Engineer: The target is the iron-sulfur cluster repair protein YtfE from Actinopolymorpha rutila: MSGTLGRQVGSLIAAAAEGDTKASNDARDDLLEWCETELLPHAQAEEATLYPTAHARSDARLLVDGMLAEHRLILGLVREVGAAEGVVQVAAEARALQAAFDSHLTKENEQLVPLLESAPDFSLAEMLDGMHEILGQDR

The starting nanobody, numbered sequentially along its chain, is: QVQLQESGGGLVQAGGSLRLSCAASGNISSNDPVGWYRQAPGKEREFVAAIIVGDITYYADSVKGRFTISRDNAKNTVYLQMNSLKPEDTAVYYCASGGVEYWGQGTQVTVSS

The two are predicted to dock like this:
């Protein structure tokens, strides 16, 4: 998931450097499609399954609150990429999206997952693995 | 603002069936994720089933094959069909959306032996 976003942001930055409006619009369309087909379903699966389950634990509650707030930020940045006018603004918004997403993913992998795996209820770890497989992270 | 209302709970004998409903109102989208959770006395709340964009579904292992989640977008309602009910399914069932932001008040399901 992160590698696809990095490639798409790189394309937008290259288009901005060349002043290439068509390349910018094409790359933006690809990014927005990826957000609709990969990012949004992934975020919704976490919000419907993993986050409410993890939030019930006192040792994960504040972290889950922060992760939800980051979902709102990330989805807001997706809207800003779609609304941006001009090749430089599109690239800037997409780079901000990439930074927010990469930070979020790092937090998930380095903080949230270890907390859930330390729990006596292993169903949370299986739920996370199942969501990754179902959402096509291996495709 | 989203408001969620569960209904359809009750007393049922083991092996029986119930259908729970989660009616949503307010500023809600037909693609919004909805999850069902349950809490038995003295136990932590646990995940039961969820439905997200594209009608992709998830189930806890303890209910797979017995419970089915579905959505009627025209009515902004999510259903949980519960078949082959067992006494250990006894709990208050909640629906949730917006991650942890919106919860219903809960509906009691009691399965007697």
């Amino acid at each position: 998931m992160s590698g696809t976003l990095g490639r798409q942001v790189g394309s937008l930055i290259a288009a901005a450097a060349e002043g290439d409006t068509k390349a910018s619009n094409d790359a933006r369309d690809d990014l927005l499609e990826w957000c609709e087909t990969e990012l949004l379903p992934h975020a919704q699966a976490e919000e419907a399954t993993l986050y409410p389950t993890a939030h019930a634990r006192s040792d994960a509650r504040l972290l889950v609150d922060g992760m939800l707030a980051e979902h709102r930020l990330i989805l807001g940045l997706v809207r800003e990429v779609g609304a941006a006018e001009g090749v430089v603004q599109v690239a800037a918004e997409a780079r901000a999206l990439q930074a927010a997403f990469d930070s979020h993913l790092t937090k998930e992998n380095e903080q949230l997952v270890p907390l859930l795996e330390s729990a006596p209820d292993f169903s949370l770890a299986e739920m996370l693995d199942g969501m990754h497989e179902i959402l096509g992270q291996d495709r | 603002q989203v408001q969620l209302q569960e209904s359809g709970g009750g007393l049922v004998q083991a092996g029986g069936s119930l259908r729970l409903s989660c009616a949503a109102s307010g500023n809600i989208s037909s693609n919004d994720p909805v999850g069902w959770y349950r809490q038995a006395p003295g136990k932590e709340r646990e995940f039961v089933a969820a439905i997200i964009v594209g009608d992709i579904t998830y189930y806890a292992d303890s209910v797979k094959g017995r419970f089915t989640i579905s959505r009627d977008n025209a009515k902004n309602t999510v259903y949980l069909q519960m078949n082959s009910l067992k006494p250990e399914d006894t709990a208050v069932y909640y629906c949730a959306s917006g991650g942890v932001e919106y919860w219903g008040q809960g509906t009691q399901v009691t399965v007697s032996s």

Analyst: Every structure and outcome here is a computed prediction, with no binding measurements behind it.

Engineer: The first round changes the binder's CDR1: N to D at position 31 and G to F at position 35. N31 has a backbone hydrogen bond with target Q44, and G35 grazes target A48. Predicted verdict?

Analyst: Strongly detrimental. No reliable pose emerges, so I can't separate the added charge from the added bulk. The starting design stays.

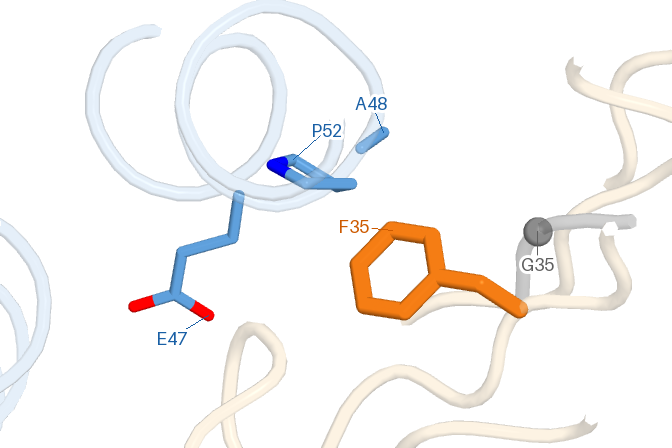
G to F at position 35 near target E47, A48 and P52, with old side chains gray, new ones orange and target residues blue throughout the close-ups. Only one of the repeated predictions is pictured each time, with dashes for its possible hydrogen bonds; some don't hold up in repeat predictions, and the text doesn't count them.

Engineer: Next, in CDR2, come V to S at position 53 and D to G at position 55. V53 rests against target P41 and Q44, with a backbone hydrogen bond to Q44; D55 has no lasting contact. How is the predicted favourability of binding affected?

Analyst: It goes down, so neither is kept. S53 retains the backbone bond and adds a hydrogen bond to Q44, but the packing disappears and the binder shifts. Lost nonpolar contact may matter, as may the flexibility of G55, which also stays off the target.

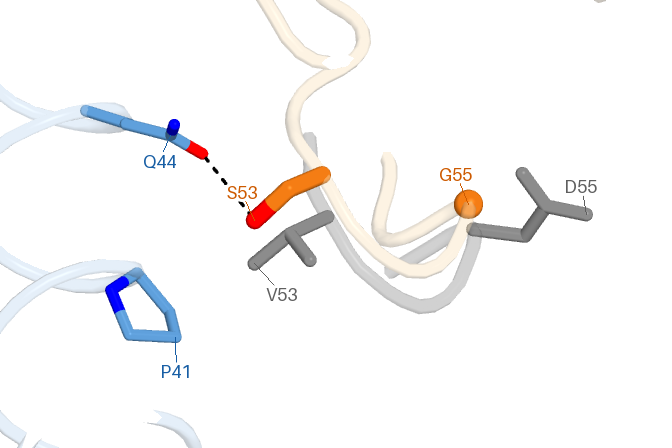
V to S at position 53 and D to G at position 55, with target P41 and Q44.

Engineer: What verdict would you give V to T at position 53 with Y to V at position 58? Besides valine's contacts with target P41 and Q44, this involves Y58 in CDR2, which lies against target A45, T49, M131 and I134.

Analyst: Very unfavourable; predicted binding falls sharply, and the complex is uncertain. Valine probably can't span the surface that tyrosine covers, though the more polar T53 could contribute.

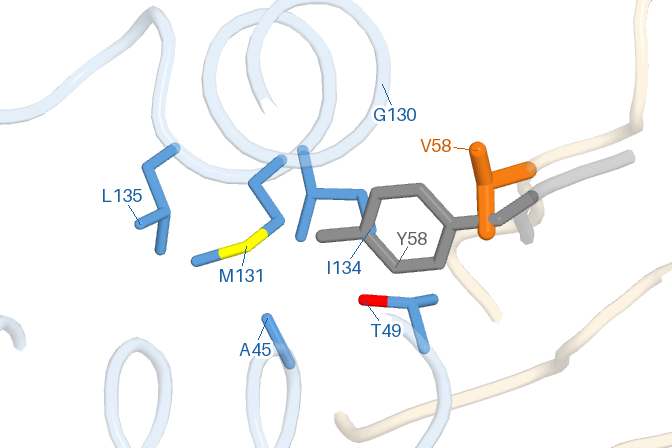
Y to V at position 58, with target A45, T49, M131 and I134.

Engineer: In CDR3, G98 just brushes target R72, and G99 brushes target E47, P52 and L68. Will the target be bound less tightly after G to S at position 98 and G to V at position 99?

Analyst: Yes, far less tightly in the prediction, with no dependable pose. Glycine permits close approach and unusual backbone angles, and this loop may need either.

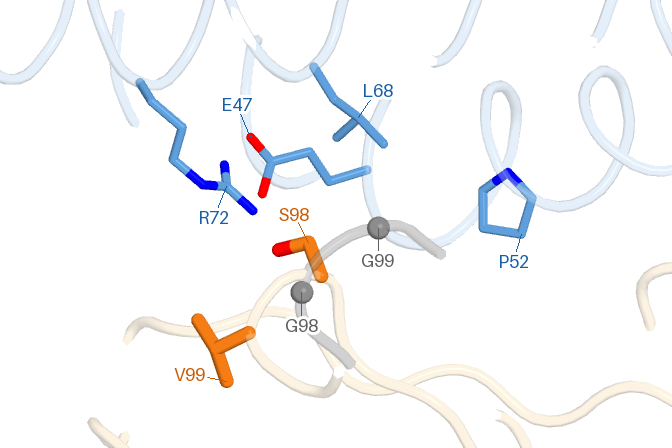
G to S at position 98 and G to V at position 99, overlaid on the earlier pose, with target E47, P52, L68 and R72.

Engineer: Is V to L at position 53, with D to G at position 55, harmful or helpful? Again, valine touches target P41 and Q44, while the aspartate has no stable partner.

Analyst: Predicted to be harmful. L53 keeps valine's contacts and reaches target L40, and binder K64 gains a salt bridge with target E126, but binder Y58 loses target I134. The contacts don't clearly explain the decline. Both variants with G55 fare worse, which makes it a suspect.

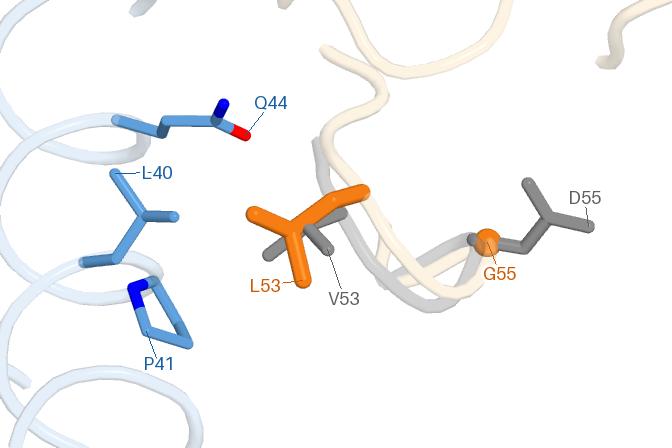
V to L at position 53 and D to G at position 55, with target L40, P41 and Q44.

Engineer: Does P to N at position 33, with V to L at position 53, weaken or strengthen the grip? P33 in CDR1 leans on target Q44, as V53 does.

Analyst: It weakens the modelled grip greatly, leaving no trustworthy pose. L53 still allowed one in the previous round, so I suspect the loss of proline, whose rigid ring may shape CDR1.

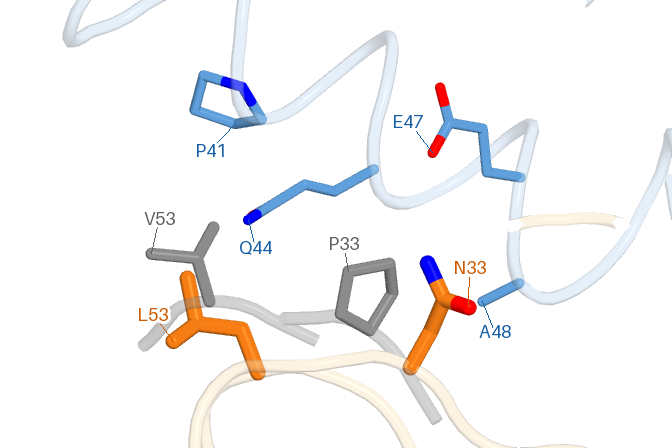
P to N at position 33 and V to L at position 53, with target P41, Q44, E47 and A48.

Engineer: Now take A to G at position 50 and Y to S at position 58. A50 in CDR2 meets target A48, and Y58 covers target A45, T49, M131 and I134. Verdict?

Analyst: Severely detrimental in the prediction, and the binder can't be placed with confidence. Both mutations remove nonpolar surface, which plausibly leaves too little against the target's helices.

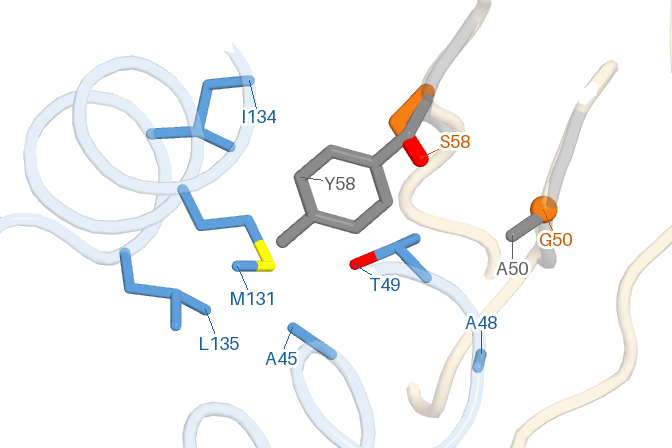
Y to S at position 58 and A to G at position 50, overlaid on the earlier pose, with target A45, A48, T49, M131 and I134.

Engineer: What happens to the favourability of binding with G to K at position 99 and V to F at position 100? G99 skims target E47, P52 and L68, while V100 sits against target P52, H55 and L68.

Analyst: It is predicted to drop steeply, with no convincing complex. Lysine might seem suited to target E47, but a long side chain or a rigid ring could crowd this part of CDR3.

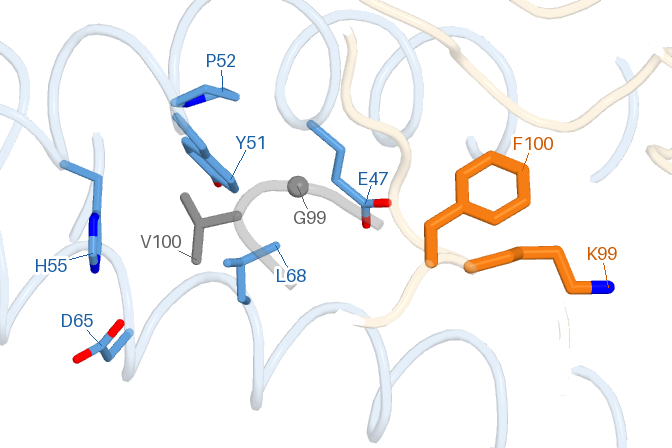
V to F at position 100 and G to K at position 99, overlaid on the earlier pose, with target E47, P52, H55 and L68.

Engineer: How would you judge P to I at position 33 with E to Q at position 101? P33 contacts target Q44, and E101 in CDR3 lightly touches target R72.

Analyst: Very unfavourable; computed binding goes well down and the pose is unresolved. Isoleucine lacks proline's backbone constraint, and glutamine gives up a negative charge near the arginine. Either could be responsible.

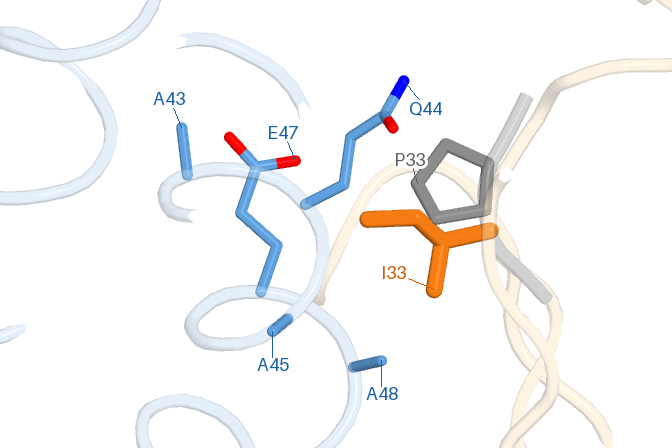
P to I at position 33, with target Q44, A45, E47 and A48.

Engineer: Is the target held less tightly after Y to S at position 58 and G to K at position 99? Tyrosine spans target A45, T49, M131 and I134; glycine passes close to target E47, P52 and L68.

Analyst: Yes, much less tightly by prediction, without a credible pose. Each mutation has already appeared in a poor variant, and pairing them doesn't reveal which costs more.

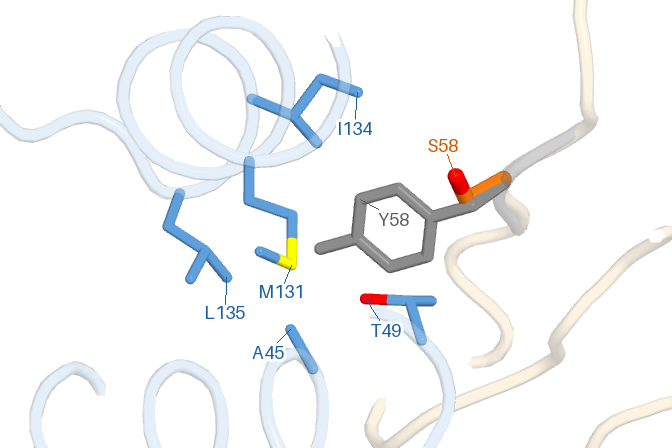
Y to S at position 58, overlaid on the earlier pose, with target A45, T49, M131 and I134.

Engineer: Do I to V at position 52 and Y to V at position 58 harm or help the complex? I52 in CDR2 nestles against target P41, Q44 and A45, and Y58 shares that last contact.

Analyst: They are predicted to harm it badly, and no firm pose remains. Every variant that shrinks Y58 fares this way, suggesting that its broad ring matters, though another mutation always accompanies it.

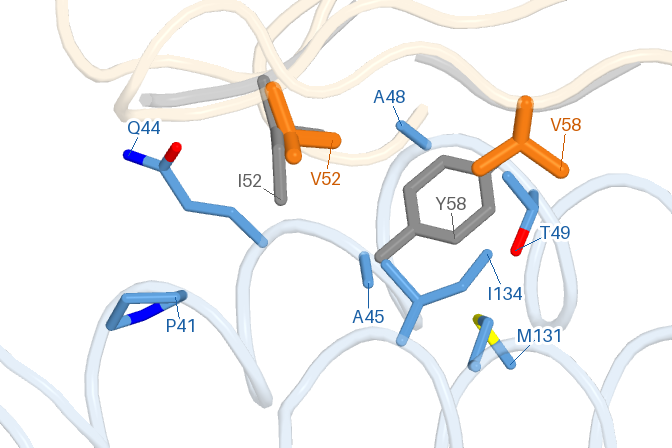
Y to V at position 58 and I to V at position 52, overlaid on the earlier pose, with target P41, Q44, A45, T49, M131 and I134.

Engineer: D32 in CDR1 makes only glancing contact with target Q44, as G98 does with target R72. What do D to E at position 32 and G to F at position 98 do to the grip?

Analyst: They weaken the predicted grip a great deal, leaving the pose in doubt. The ring replacing glycine is the more drastic change and may distort CDR3, but the longer acid isn't cleared. The starting design remains the best design so far.

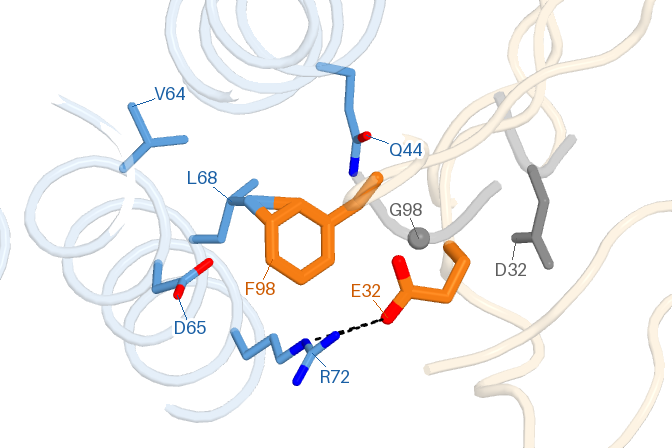
G to F at position 98 and D to E at position 32, with target Q44, L68 and R72.

Engineer: Next are G to Y at position 54 and V to L at position 100. G54 in CDR2 has no consistent contact, and V100 touches target P52, H55 and L68. Verdict?

Analyst: Beneficial in the prediction, and both are carried forward. Y54 hydrogen bonds to target E36, including its backbone, and packs against target P41. L100 keeps valine's partners. Tyrosine's ring and hydroxyl suit a proline beside an acid, though a snugger leucine could also account for the gain.

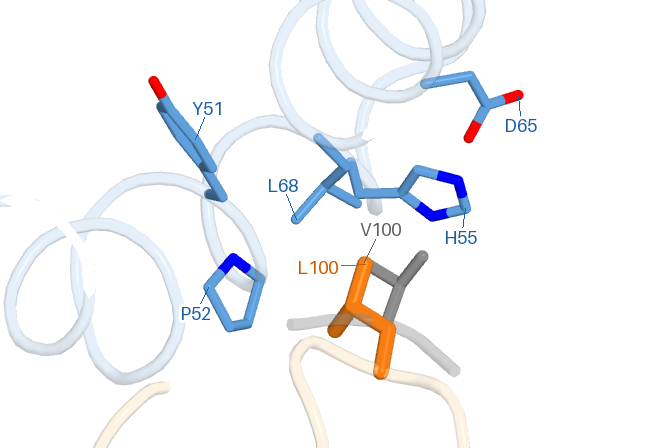
V to L at position 100, with target Y51, P52, H55, D65 and L68.

Engineer: On this new background, how does favourability respond to N to D at position 31 and G to F at position 35? N31 has its backbone bond to target Q44, and G35 has no regular contact.

Analyst: Predicted favourability goes far down, so both are dropped. D31 loses that bond and sits near target E36, where like charges probably repel. F35 settles against target E47 and A48, and the binder shifts. Its framework Y37 loses target A48 and P52, while its F47 trades target T49 for P52. Binder Y58 gains target A48, and binder G99 gains a backbone bond with target R72.

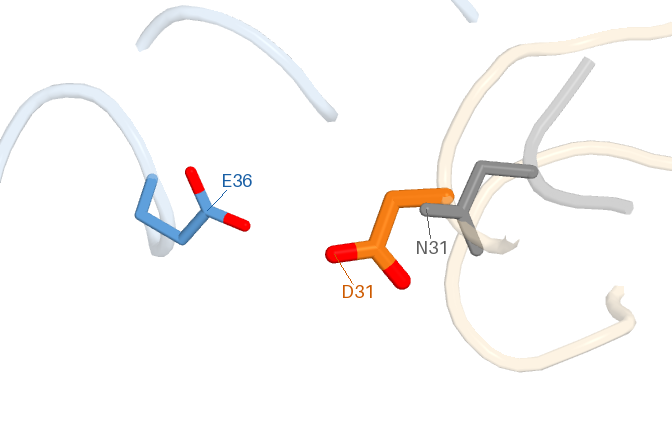
N to D at position 31, with target E36.

Engineer: What's your verdict on N to D at position 31 with V to I at position 53? Both original residues make backbone bonds with target Q44, and V53 now touches target L40, P41 and Q44.

Analyst: Unfavourable; modelled binding goes down, and neither is kept. D31 and I53 preserve those contacts, so the contacts offer no explanation. An extra negative charge facing an acidic target is one possibility.

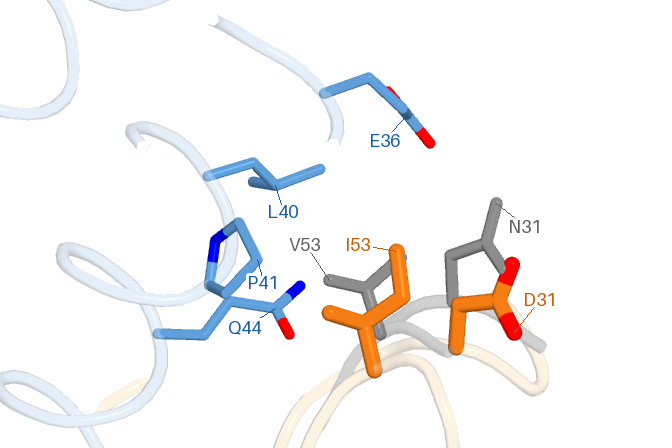
V to I at position 53 and N to D at position 31, with target E36, L40, P41 and Q44.

Engineer: Will binding be looser after G to F at position 35 and V to I at position 53? G35 makes no sustained contact, while V53 lies against target L40, P41 and Q44.

Analyst: No, it is predicted to be tighter, and this becomes the best design so far. F35 packs against target E47 and A48. I53 exchanges target L40 for E36, keeping P41, Q44 and the backbone bond.

The pose shifts again: binder Y37 loses target A48 and P52, binder F47 moves from target T49 onto those residues, and binder Y58 gains A48. The phenylalanine at position 35 plausibly fills space that glycine left empty. Both mutations fared worse when paired with D31, which points to the aspartate as the liability.

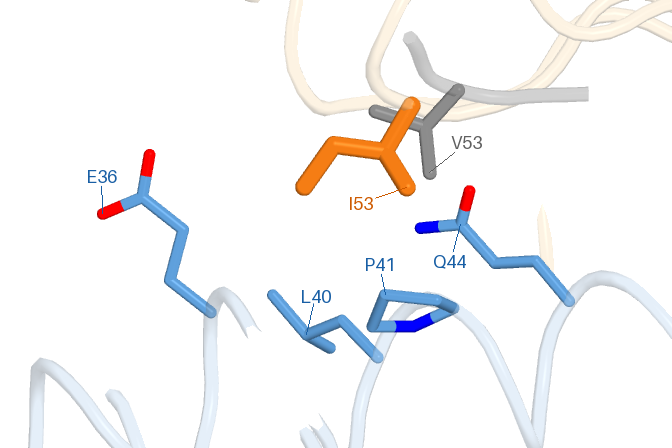
V to I at position 53, with target E36, L40, P41 and Q44.

Engineer: Are Y to G at position 54 and L to V at position 100 harmful or helpful here? Y54 hydrogen bonds to the backbone of target E36. L100 contacts target L68 and has a backbone bond with target R72.

Analyst: Very harmful by prediction, with no reliable pose, so Y54 and L100 stay. Reverting them together suggests that at least one supports the shifted interface, without showing which.

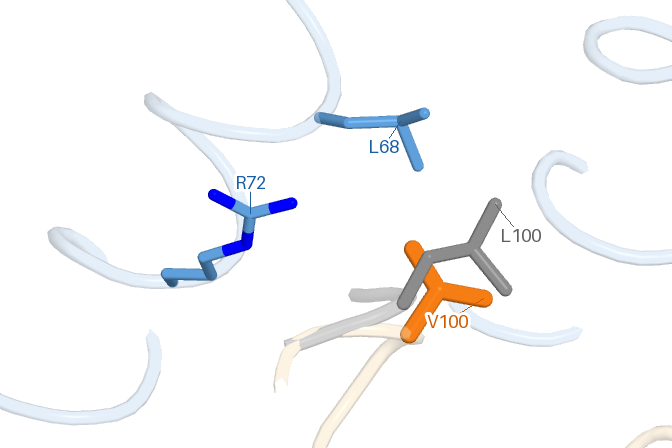
L to V at position 100, overlaid on the earlier pose, with target L68 and R72.

Engineer: Which design is best overall?

Analyst: The one carrying F35, I53, Y54 and L100. It is predicted to bind far better than the start, with a confidently modelled interface: QVQLQESGGGLVQAGGSLRLSCAASGNISSNDPVFWYRQAPGKEREFVAAIIIYDITYYADSVKGRFTISRDNAKNTVYLQMNSLKPEDTAVYYCASGGLEYWGQGTQVTVSS

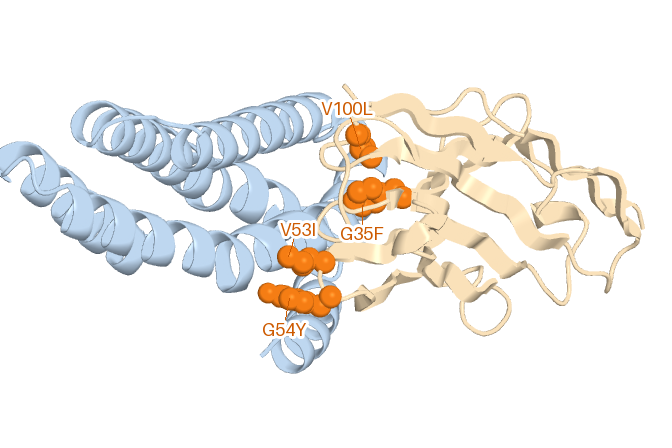
The whole final complex, with the target pale blue, the binder pale orange and side chains that differ from the start as orange spheres.

Engineer: What does this target want from a binder?

Analyst: The predictions favor nonpolar packing along its helices, supported by backbone hydrogen bonds. Around target E36, P41 and Q44, they favor an uncharged N31, a rigid P33, aliphatic I52 and I53, and a tyrosine at position 54 that can donate a hydrogen bond.

They also favor aromatic rings in the middle: binder F35 against target E47 and A48, binder F47 against target A48 and P52, and binder Y58 across target A45, A48, T49 and I134. In CDR3, they favor glycines at positions 98 and 99, with G99 making backbone bonds to target E47 and R72. Binder L100 meets target L68, and binder E101 lies against R72.

The predictions argue against aspartate at position 31, small residues at position 58, glycine at position 55, and replacing P33 or the CDR3 glycines. All mutations came in pairs, so these preferences for individual positions remain inferences.